Side-chain changes in a minibinder against phosphinothricin N-acetyltransferase

The target is phosphinothricin N-acetyltransferase: MNSHIRLATFDDLEAIMEIYNHAILHTTAVYTYEPTHIEERRQWLAQKQREGYPVFVYESEGEVLGFATYGPFRSWPAYQYTIEHSIYVSPSARRQGVASQLLSIVIEDAKVSGYQTIVAGIDASNEGSIKLHEKMDFKHMGTLEKVGYKFERWLNLAFYQKQLKS

The starting minibinder is: GLEEIKRRIRRALAGFPEDVDDIVAVIRERYGGVAADDLRDMLNLNIRLARAGGDVTADEIERMVDRIVMKIERLARQ

Predicted structure:
């Protein structure tokens, strides 16, 4: 089995878009309704590169099975050492540890990049993601109730946080 | 200075032999006060990532160098 994590390139955009659009259309991982298109994902990757934030892909046997990134938690300058991450896994990659490996590299990269803390906003019904974050020593900081609306129901957003430095 | 730092990082990302501790020393001459262990860990991770997918293009290497310089500056501001 030839599997590894590497930085995304523009050749990955179709795979990234399909994983992201599956999350938009079929899950509560993304609080939006309309799928995106390839030029939007191109601009998104270019912006990540310009701002110096990584985009990681998990590749197995030549197929991209997931991607992850992080960026600013908030835009005001005093937040410059606080980041928020996003992780998305292909539905075809069930039970292969893709999310765990992507979260591990996100944590490692953020730590060595000088950030103090990393935040995750997780749909409160996503038991798998919550268990993964608890396993990685993220702490539940609070749940904002009924802040999203999708699939004709209200969504609760649970915030988790991990300190990267003492 | 900075061009020597970039040159050494570029070589390391491309797979040429570079002593990471020598790169750390050159960085610390320009950006005094940054812990050597922090720089070493950052450099080792980025070298690992550059090598994980096989050969990288010159453009990819330059983008990685730019990101590494940003990380150095962030560490130095602390």
């Amino acid at each position: 089995m030839n599997s590894h994590i590497r930085l995304a390139t523009f050749d990955d955009l179709e795979a990234i878009m399909e994983i992201y659009n599956h999350a938009i259309l079929h899950t509560t991982a993304v609080y939006t309704y309309e799928p995106t298109h390839i030029e939007e994902r191109r601009q998104w990757l270019a912006q990540k590169q310009r701002e110096g934030y990584p985009v990681f892909v998990y590749e197995s046997e030549g197929e991209v099975l997931g991607f992850a990134t992080y960026g600013p938690f908030r835009s005001w300058p005093a937040y410059q050492y606080t980041i928020e991450h996003s992780i998305y896994v292909s539905p075809s990659a069930r039970r292969q540890g893709v999310a765990s490996q992507l979260l591990s590299i996100v944590i490692e990269d953020a730590k060595v990049s000088g950030y103090q803390t990393i935040v995750a906003g997780i749909d409160a019904s996503n038991e798998g993601s919550i268990k993964l974050h608890e396993k990685m020593d993220f702490k539940h900081m609070g749940t904002l109730e009924k802040v999203g609306y999708k699939f004709e129901r209200w969504l609760n957003l649970a915030f988790y946080q991990k300190q990267l430095k003492s | 200075g900075l061009e020597e730092i970039k040159r050494r990082i570029r070589r390391a990302l491309a797979g040429f032999p570079e002593d990471v501790d020598d790169i750390v020393a050159v960085i610390r001459e320009r950006y005094g006060g940054v812990a050597a262990d922090d720089l070493r860990d950052m450099l080792n991770l980025n070298i690992r990532l550059a090598r994980a997918g096989g050969d990288v293009t010159a453009d990819e290497i330059e983008r990685m160098v730019d990101r590494i310089v940003m990380k150095i500056e962030r560490l130095a501001r602390q």

All structures and binding effects described here come from computational prediction, and none has been measured.

1. Does the binder change p.Arg63Leu/p.Met64Leu tend to improve binding or spoil it? It is predicted to do neither, so the starting design remains the parent sequence, on which the next variant is built. Leu63 rests against target Gln49 as arginine does, suggesting that this contact needs no positive charge. Leu64 only grazes target Leu7, which the longer methionine reaches well, and binder Arg67 loses its contact with target Gly52.

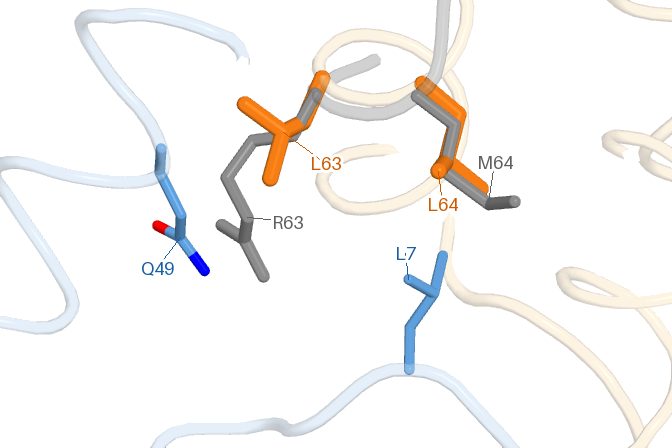
The p.Arg63Leu/p.Met64Leu changes beside target Leu7 and Gln49, with old side chains in gray, new ones in orange and target residues in blue. Throughout, dashed lines are the polar contacts of just the one model drawn; the discussion ignores those that don't recur across predictions.

2. Which better describes p.Glu60Asp, a stronger binder than the parent sequence or a weaker one? Neither: predicted binding is about the same, and Glu60 stays. This glutamate in binder helix 4 just brushes target Thr9. Aspartate keeps the charge but is one carbon shorter and makes no lasting contact, so there seems to be little to lose.

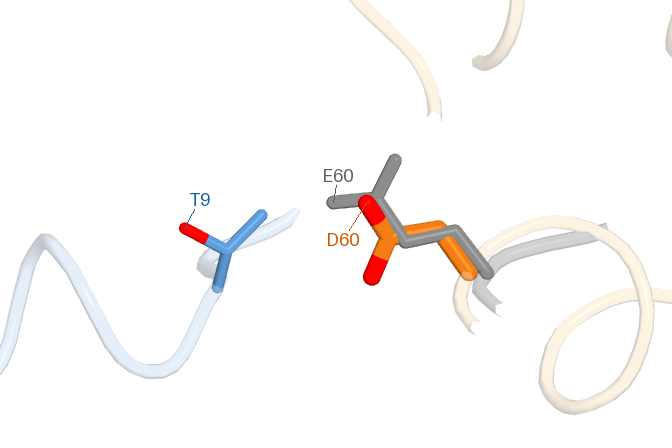
The p.Glu60Asp change beside target Thr9.

3. Should p.Arg48Met/p.Gln78Trp leave us worried or hopeful about binding? Worried: predicted binding is far worse, and neither change is kept. In helix 3, Arg48 forms a salt bridge with target Glu108, whereas methionine merely skims target Ile105. At the binder's end, Gln78 lies against target Tyr81 and hydrogen-bonds to Lys165 and the Gly114 backbone; tryptophan retains only a faint touch on Lys165. Binder Leu49 also loses target Ile105. The large ring may fit poorly, but this pair cannot tell us how to divide the blame.

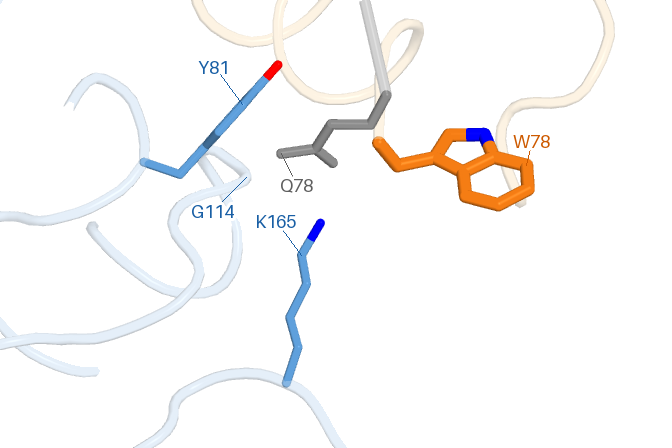
The p.Gln78Trp change beside target Tyr81, Gly114 and Lys165.

4. Would you expect p.Gly32Pro/p.Arg63Trp to help binding or harm it? It is predicted to help, and both changes enter the parent sequence. Trp63 keeps the arginine's contact with target Gln49 and also reaches Leu7, a plausible partner for a broad, mostly nonpolar ring. Binder position 32 lies in a loop and has no steady contact with the target before or after, although proline could stiffen that loop. Because the changes arrive together, neither can claim the gain alone.

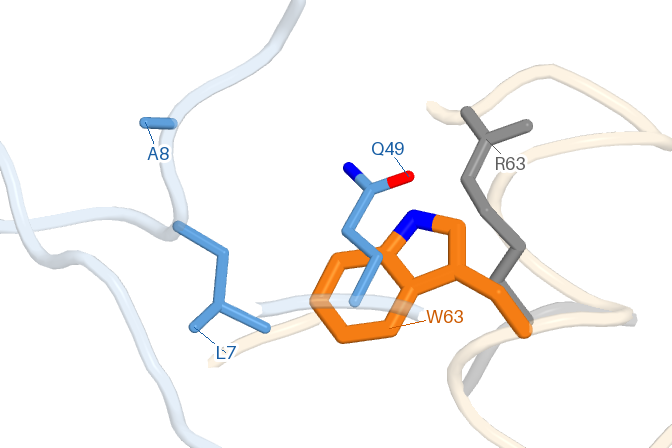
The p.Arg63Trp change beside target Leu7, Ala8 and Gln49.

5. Is p.Ile68Ala a stronger or a weaker binder than this new parent sequence? A stronger one, by prediction, and Ala68 is carried forward. Neither isoleucine nor alanine at this helix 4 position keeps in contact with the target, and binder Lys71 actually loses its hydrogen bond to target Ser113. The contacts therefore do not explain the gain. Alanine favors helices and may let this one settle differently, but that is conjecture.

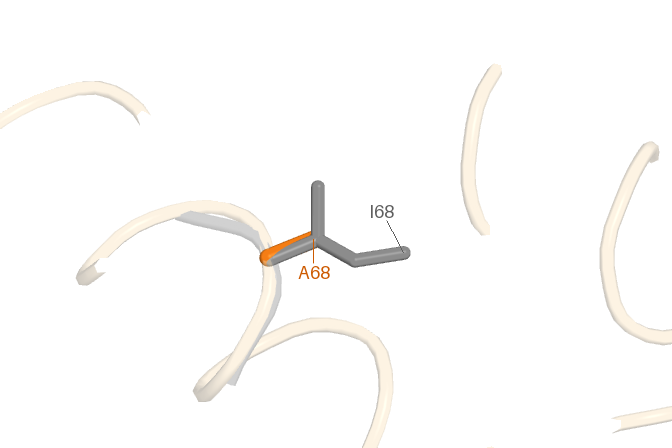
The p.Ile68Ala change, with no target residue near enough to be drawn.

6. Is p.Leu49Trp cause for concern or for optimism? For concern: binding is predicted to worsen, so Leu49 stays. From helix 3, leucine nestles among the hydrophobic target residues Leu7, Phe56 and Ile105. Tryptophan keeps these, adds Ile5 and hydrogen-bonds to Asp109, while binder Arg67 gains contacts with target Gly52, Pro54 and Tyr70. However, binder Met42, Glu60 and Met64 lose target Val112, Thr9 and Leu7, respectively. The bigger ring may win its local contacts by shifting the rest of the interface.

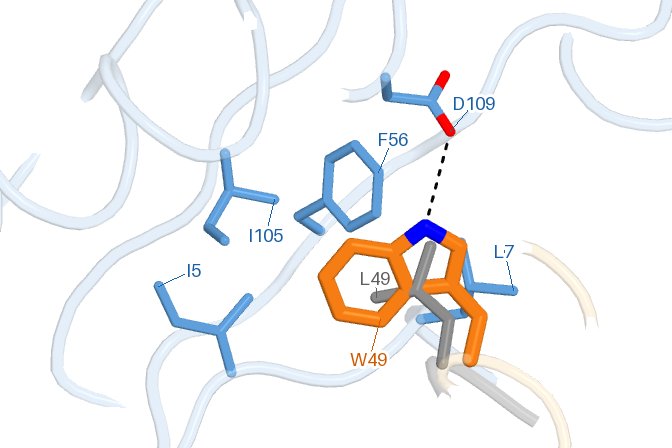
The p.Leu49Trp change beside target Ile5, Leu7, Phe56, Ile105 and Asp109.

7. Can you tell whether p.Lys71Gln improves binding or spoils it? It improves predicted binding, and Gln71 joins the parent sequence. Lysine, in helix 4, forms a salt bridge with target Asp109 and leans on Ser113. Glutamine gives up the bridge, stays against Ser113 and hydrogen-bonds to it. One inference is that a shorter, neutral polar side chain suits this spot, since a salt bridge does not always repay the cost of drawing charges out of water.

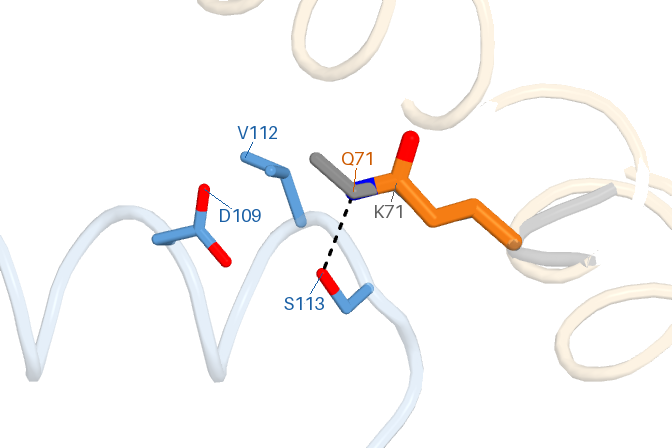
The p.Lys71Gln change beside target Asp109, Val112 and Ser113.

8. Would you call p.Ala52Ser stronger or weaker than the parent sequence? Neither, as its computed binding is about equal, and Ala52 is retained. Alanine, in helix 3, sits against target Arg6. Serine preserves that contact and adds hydrogen bonds to the target's Ile5 backbone and, through its own backbone, to His4. These may simply replace bonds otherwise made with water.

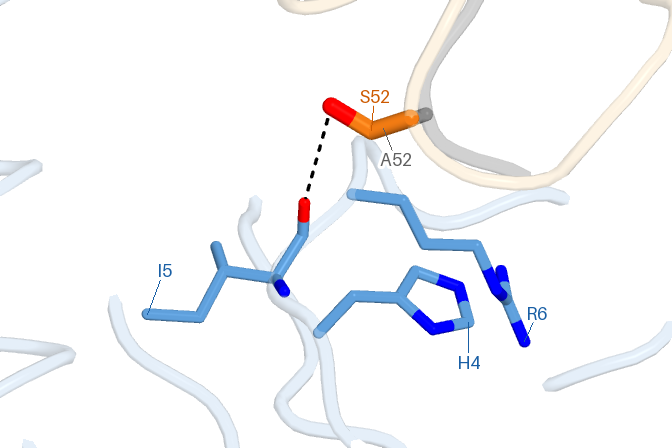
The p.Ala52Ser change beside target His4, Ile5 and Arg6.

9. Should we fear or welcome p.Gly53Asn? It seems to leave predicted binding alone, and Gly53 stays. This loop glycine makes only glancing contact with target His4 and Arg6. Asparagine settles against target Arg6 and Leu7 and hydrogen-bonds to the Leu7 backbone, but binder Leu49 parts from target Ile105. The gain and the loss may offset each other.

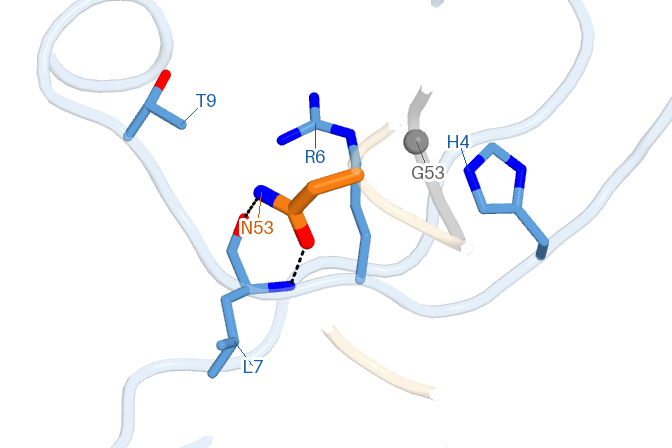
The p.Gly53Asn change beside target His4, Arg6, Leu7 and Thr9.

10. Does p.Gln78Met tend to strengthen binding or undermine it? The prediction suggests neither, so Gln78 remains. Methionine gives up the hydrogen bonds to target Lys165 and the Gly114 backbone, yet lies against both residues and Tyr81. Elsewhere, binder Met70 loses target Glu51. A flexible side chain of about glutamine's size can apparently make up in fit what it lacks in polar bonds.

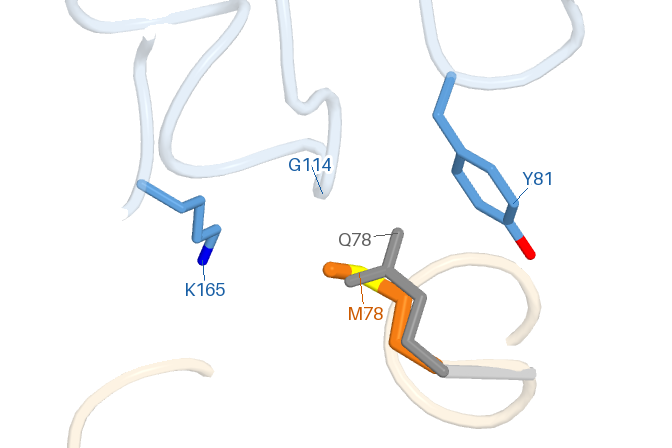
The p.Gln78Met change beside target Tyr81, Gly114 and Lys165.

11. Which description fits p.Asp41Glu/p.Arg48Lys, tighter binding or looser? Neither: it is modelled as roughly matching the parent sequence, which stands. Both changes lie in helix 3 and conserve charge. Either acid at position 41 hardly reaches target Val112, while Lys48 loses arginine's salt bridge to target Glu108 and finds no stable partner. That bridge therefore looks dispensable.

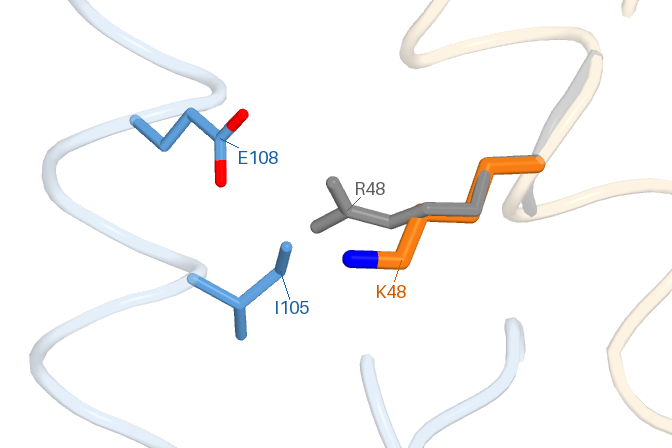
The p.Arg48Lys change beside target Ile105 and Glu108.

12. Ought we to be uneasy or encouraged about p.Gln71Arg/p.Gln78Tyr? Uneasy: binding is predicted to be far worse, and the pair is dropped. Arg71 keeps the hydrogen bond to target Ser113 and restores a salt bridge with Asp109. Tyr78 contacts target Tyr81, Gly114 and Lys165, keeping the hydrogen bond to the Gly114 backbone but losing that to Lys165. Binder Arg67 gains a hydrogen bond to target Tyr70, while binder Leu49 and Met70 lose target Ile105 and Glu51. These contacts do not readily explain so large a fall. Renewed charge at 71 and an aromatic ring at 78 are both suspects, given the earlier variants.

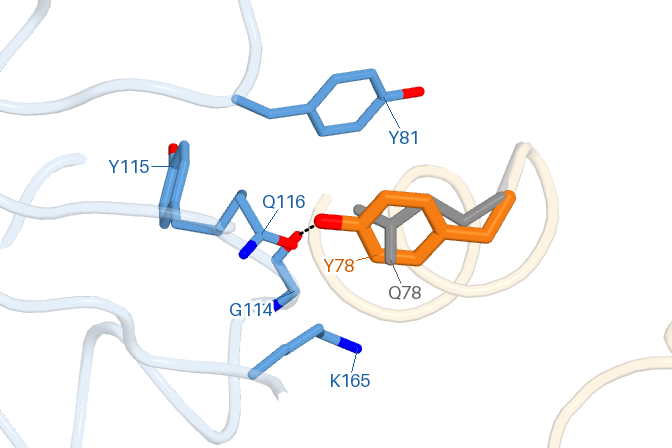
The p.Gln78Tyr change beside target Tyr81, Gly114, Tyr115, Gln116 and Lys165.

13. Do you think p.Trp63Val improves binding or impairs it? It appears to do neither in the prediction, and Trp63 is kept. Valine holds on to target Gln49 but no longer reaches Leu7. The ring's extra contact thus seems unnecessary in this parent sequence, a further reason not to credit tryptophan alone for the gain in variant 4.

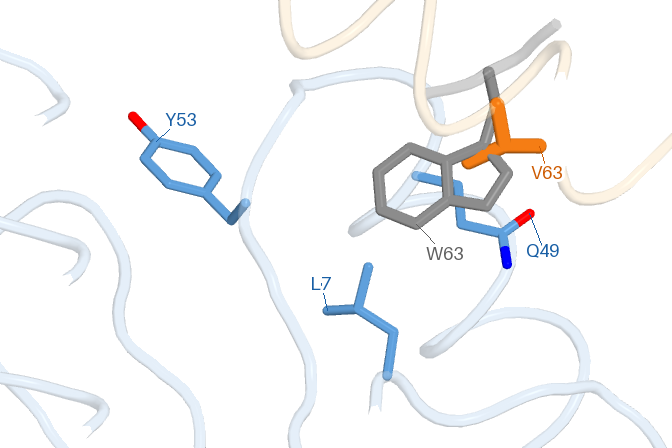
The p.Trp63Val change beside target Leu7, Gln49 and Tyr53.

14. Does p.Gly53Ser/p.Gln71Ser make a stronger binder or a weaker one? Neither: expected binding is much the same, and the parent sequence is unchanged. Ser53 lightly touches target Arg6 and Leu7, where glycine brushes His4 and Arg6, and binder Leu49 loses target Ile105. Ser71 stays against target Ser113 without glutamine's hydrogen bond. Unless the changes compensate for each other, the benefit of Gln71 may owe more to removing lysine than to forming that bond.

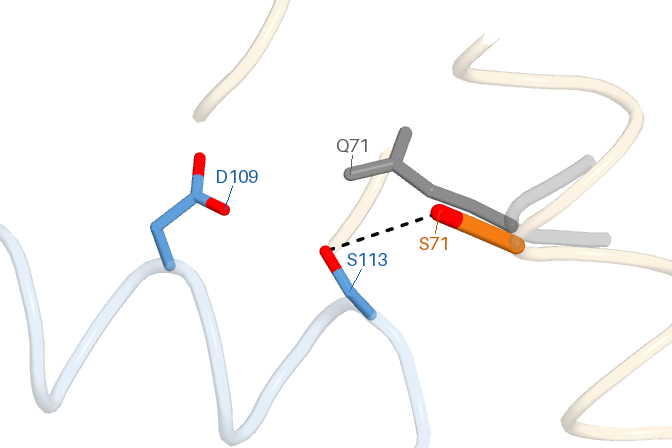
The p.Gln71Ser change beside target Asp109 and Ser113.

15. Should p.Arg48Trp worry us or please us? It seems to leave modelled binding where it is, so Arg48 stays. Tryptophan gives up the salt bridge with target Glu108 and lies instead against Met1, Asn2 and Ile5 at the start of the target chain, while binder Leu49 loses target Ile105. Variant 3 shares both losses, so they are unlikely by themselves to explain its steep decline.

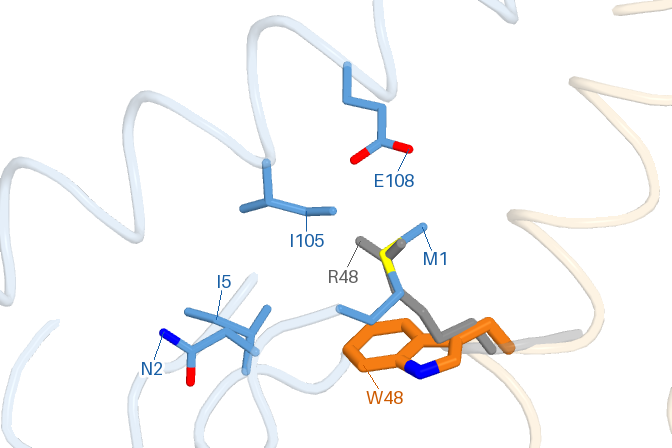
The p.Arg48Trp change beside target Met1, Asn2, Ile5, Ile105 and Glu108.

16. Is p.Leu75Met likely to aid binding or hinder it? Neither, according to the prediction, and Leu75 remains. Near the end of helix 4, leucine rests on target Gly114, whose lack of a side chain allows a close approach. Methionine only skims Gly114 and Val112, so a snug fit here does not appear critical.

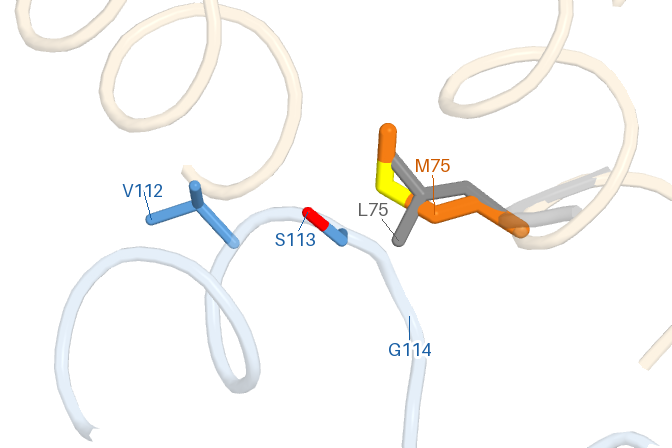
The p.Leu75Met change beside target Val112, Ser113 and Gly114.

17. Where would you place p.Met42Leu/p.Trp63Phe, above the parent sequence or below it? About level in predicted binding, and neither change is adopted. In helix 3, Leu42 scarcely reaches target Val112, which methionine contacts well. Phe63 keeps target Gln49 but loses Leu7. Binder Leu49, Ala52 and Met70 also lose target Leu7, Arg6 and Glu51, respectively. The contacts do not explain why this sparser interface fares as well.

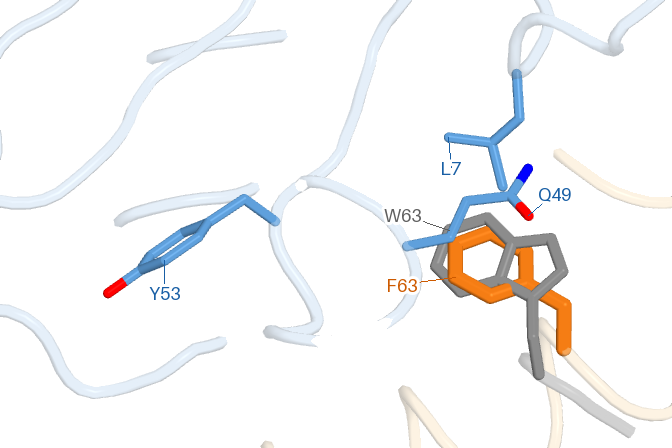
The p.Trp63Phe change beside target Leu7, Gln49 and Tyr53.

The best design overall is variant 7, which carries p.Gly32Pro/p.Arg63Trp/p.Ile68Ala/p.Lys71Gln. It is predicted to bind far better than the start, and its interface is modelled with confidence. Its sequence is: GLEEIKRRIRRALAGFPEDVDDIVAVIRERYPGVAADDLRDMLNLNIRLARAGGDVTADEIEWMVDRAVMQIERLARQ

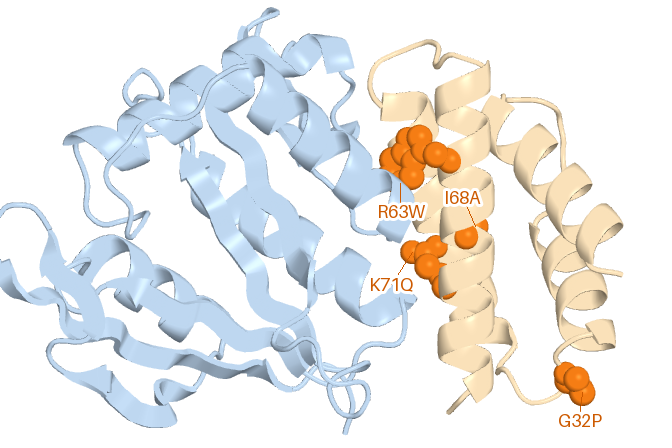
The whole final complex, with the target in pale blue, the binder in pale orange and the side chains that differ from the start as orange spheres.

What, then, does this target want from a binder? The predictions favor an interface carried by binder helices 3 and 4. On helix 3, they favor a medium-sized hydrophobic residue, Leu49, against target Leu7, Phe56 and Ile105, with binder Met42 and Leu45 covering target Val112. On helix 4, Arg67 meets target Gly52, Pro54 and Asp109; binder Arg74 engages target Tyr81 and Ser113 through Tyr115; and binder Arg77 hydrogen-bonds to target Gln80. Leu45 and these arginines are never varied, so their importance is inferred from structure alone.

The predictions also favor a neutral polar residue at binder position 71 beside target Ser113, alanine at binder position 68, and a flexible glutamine or methionine at 78. Pro32 and Trp63 help as a pair, though position 63 accepts smaller nonpolar side chains. Position 48 tolerates lysine or tryptophan, and extra hydrogen bonds from 52 or 53 bring no clear gain. The predictions argue against tryptophan at 49 and lysine at 71 and, less certainly because the evidence comes from paired changes, against arginine at 71 and large aromatic rings at 78.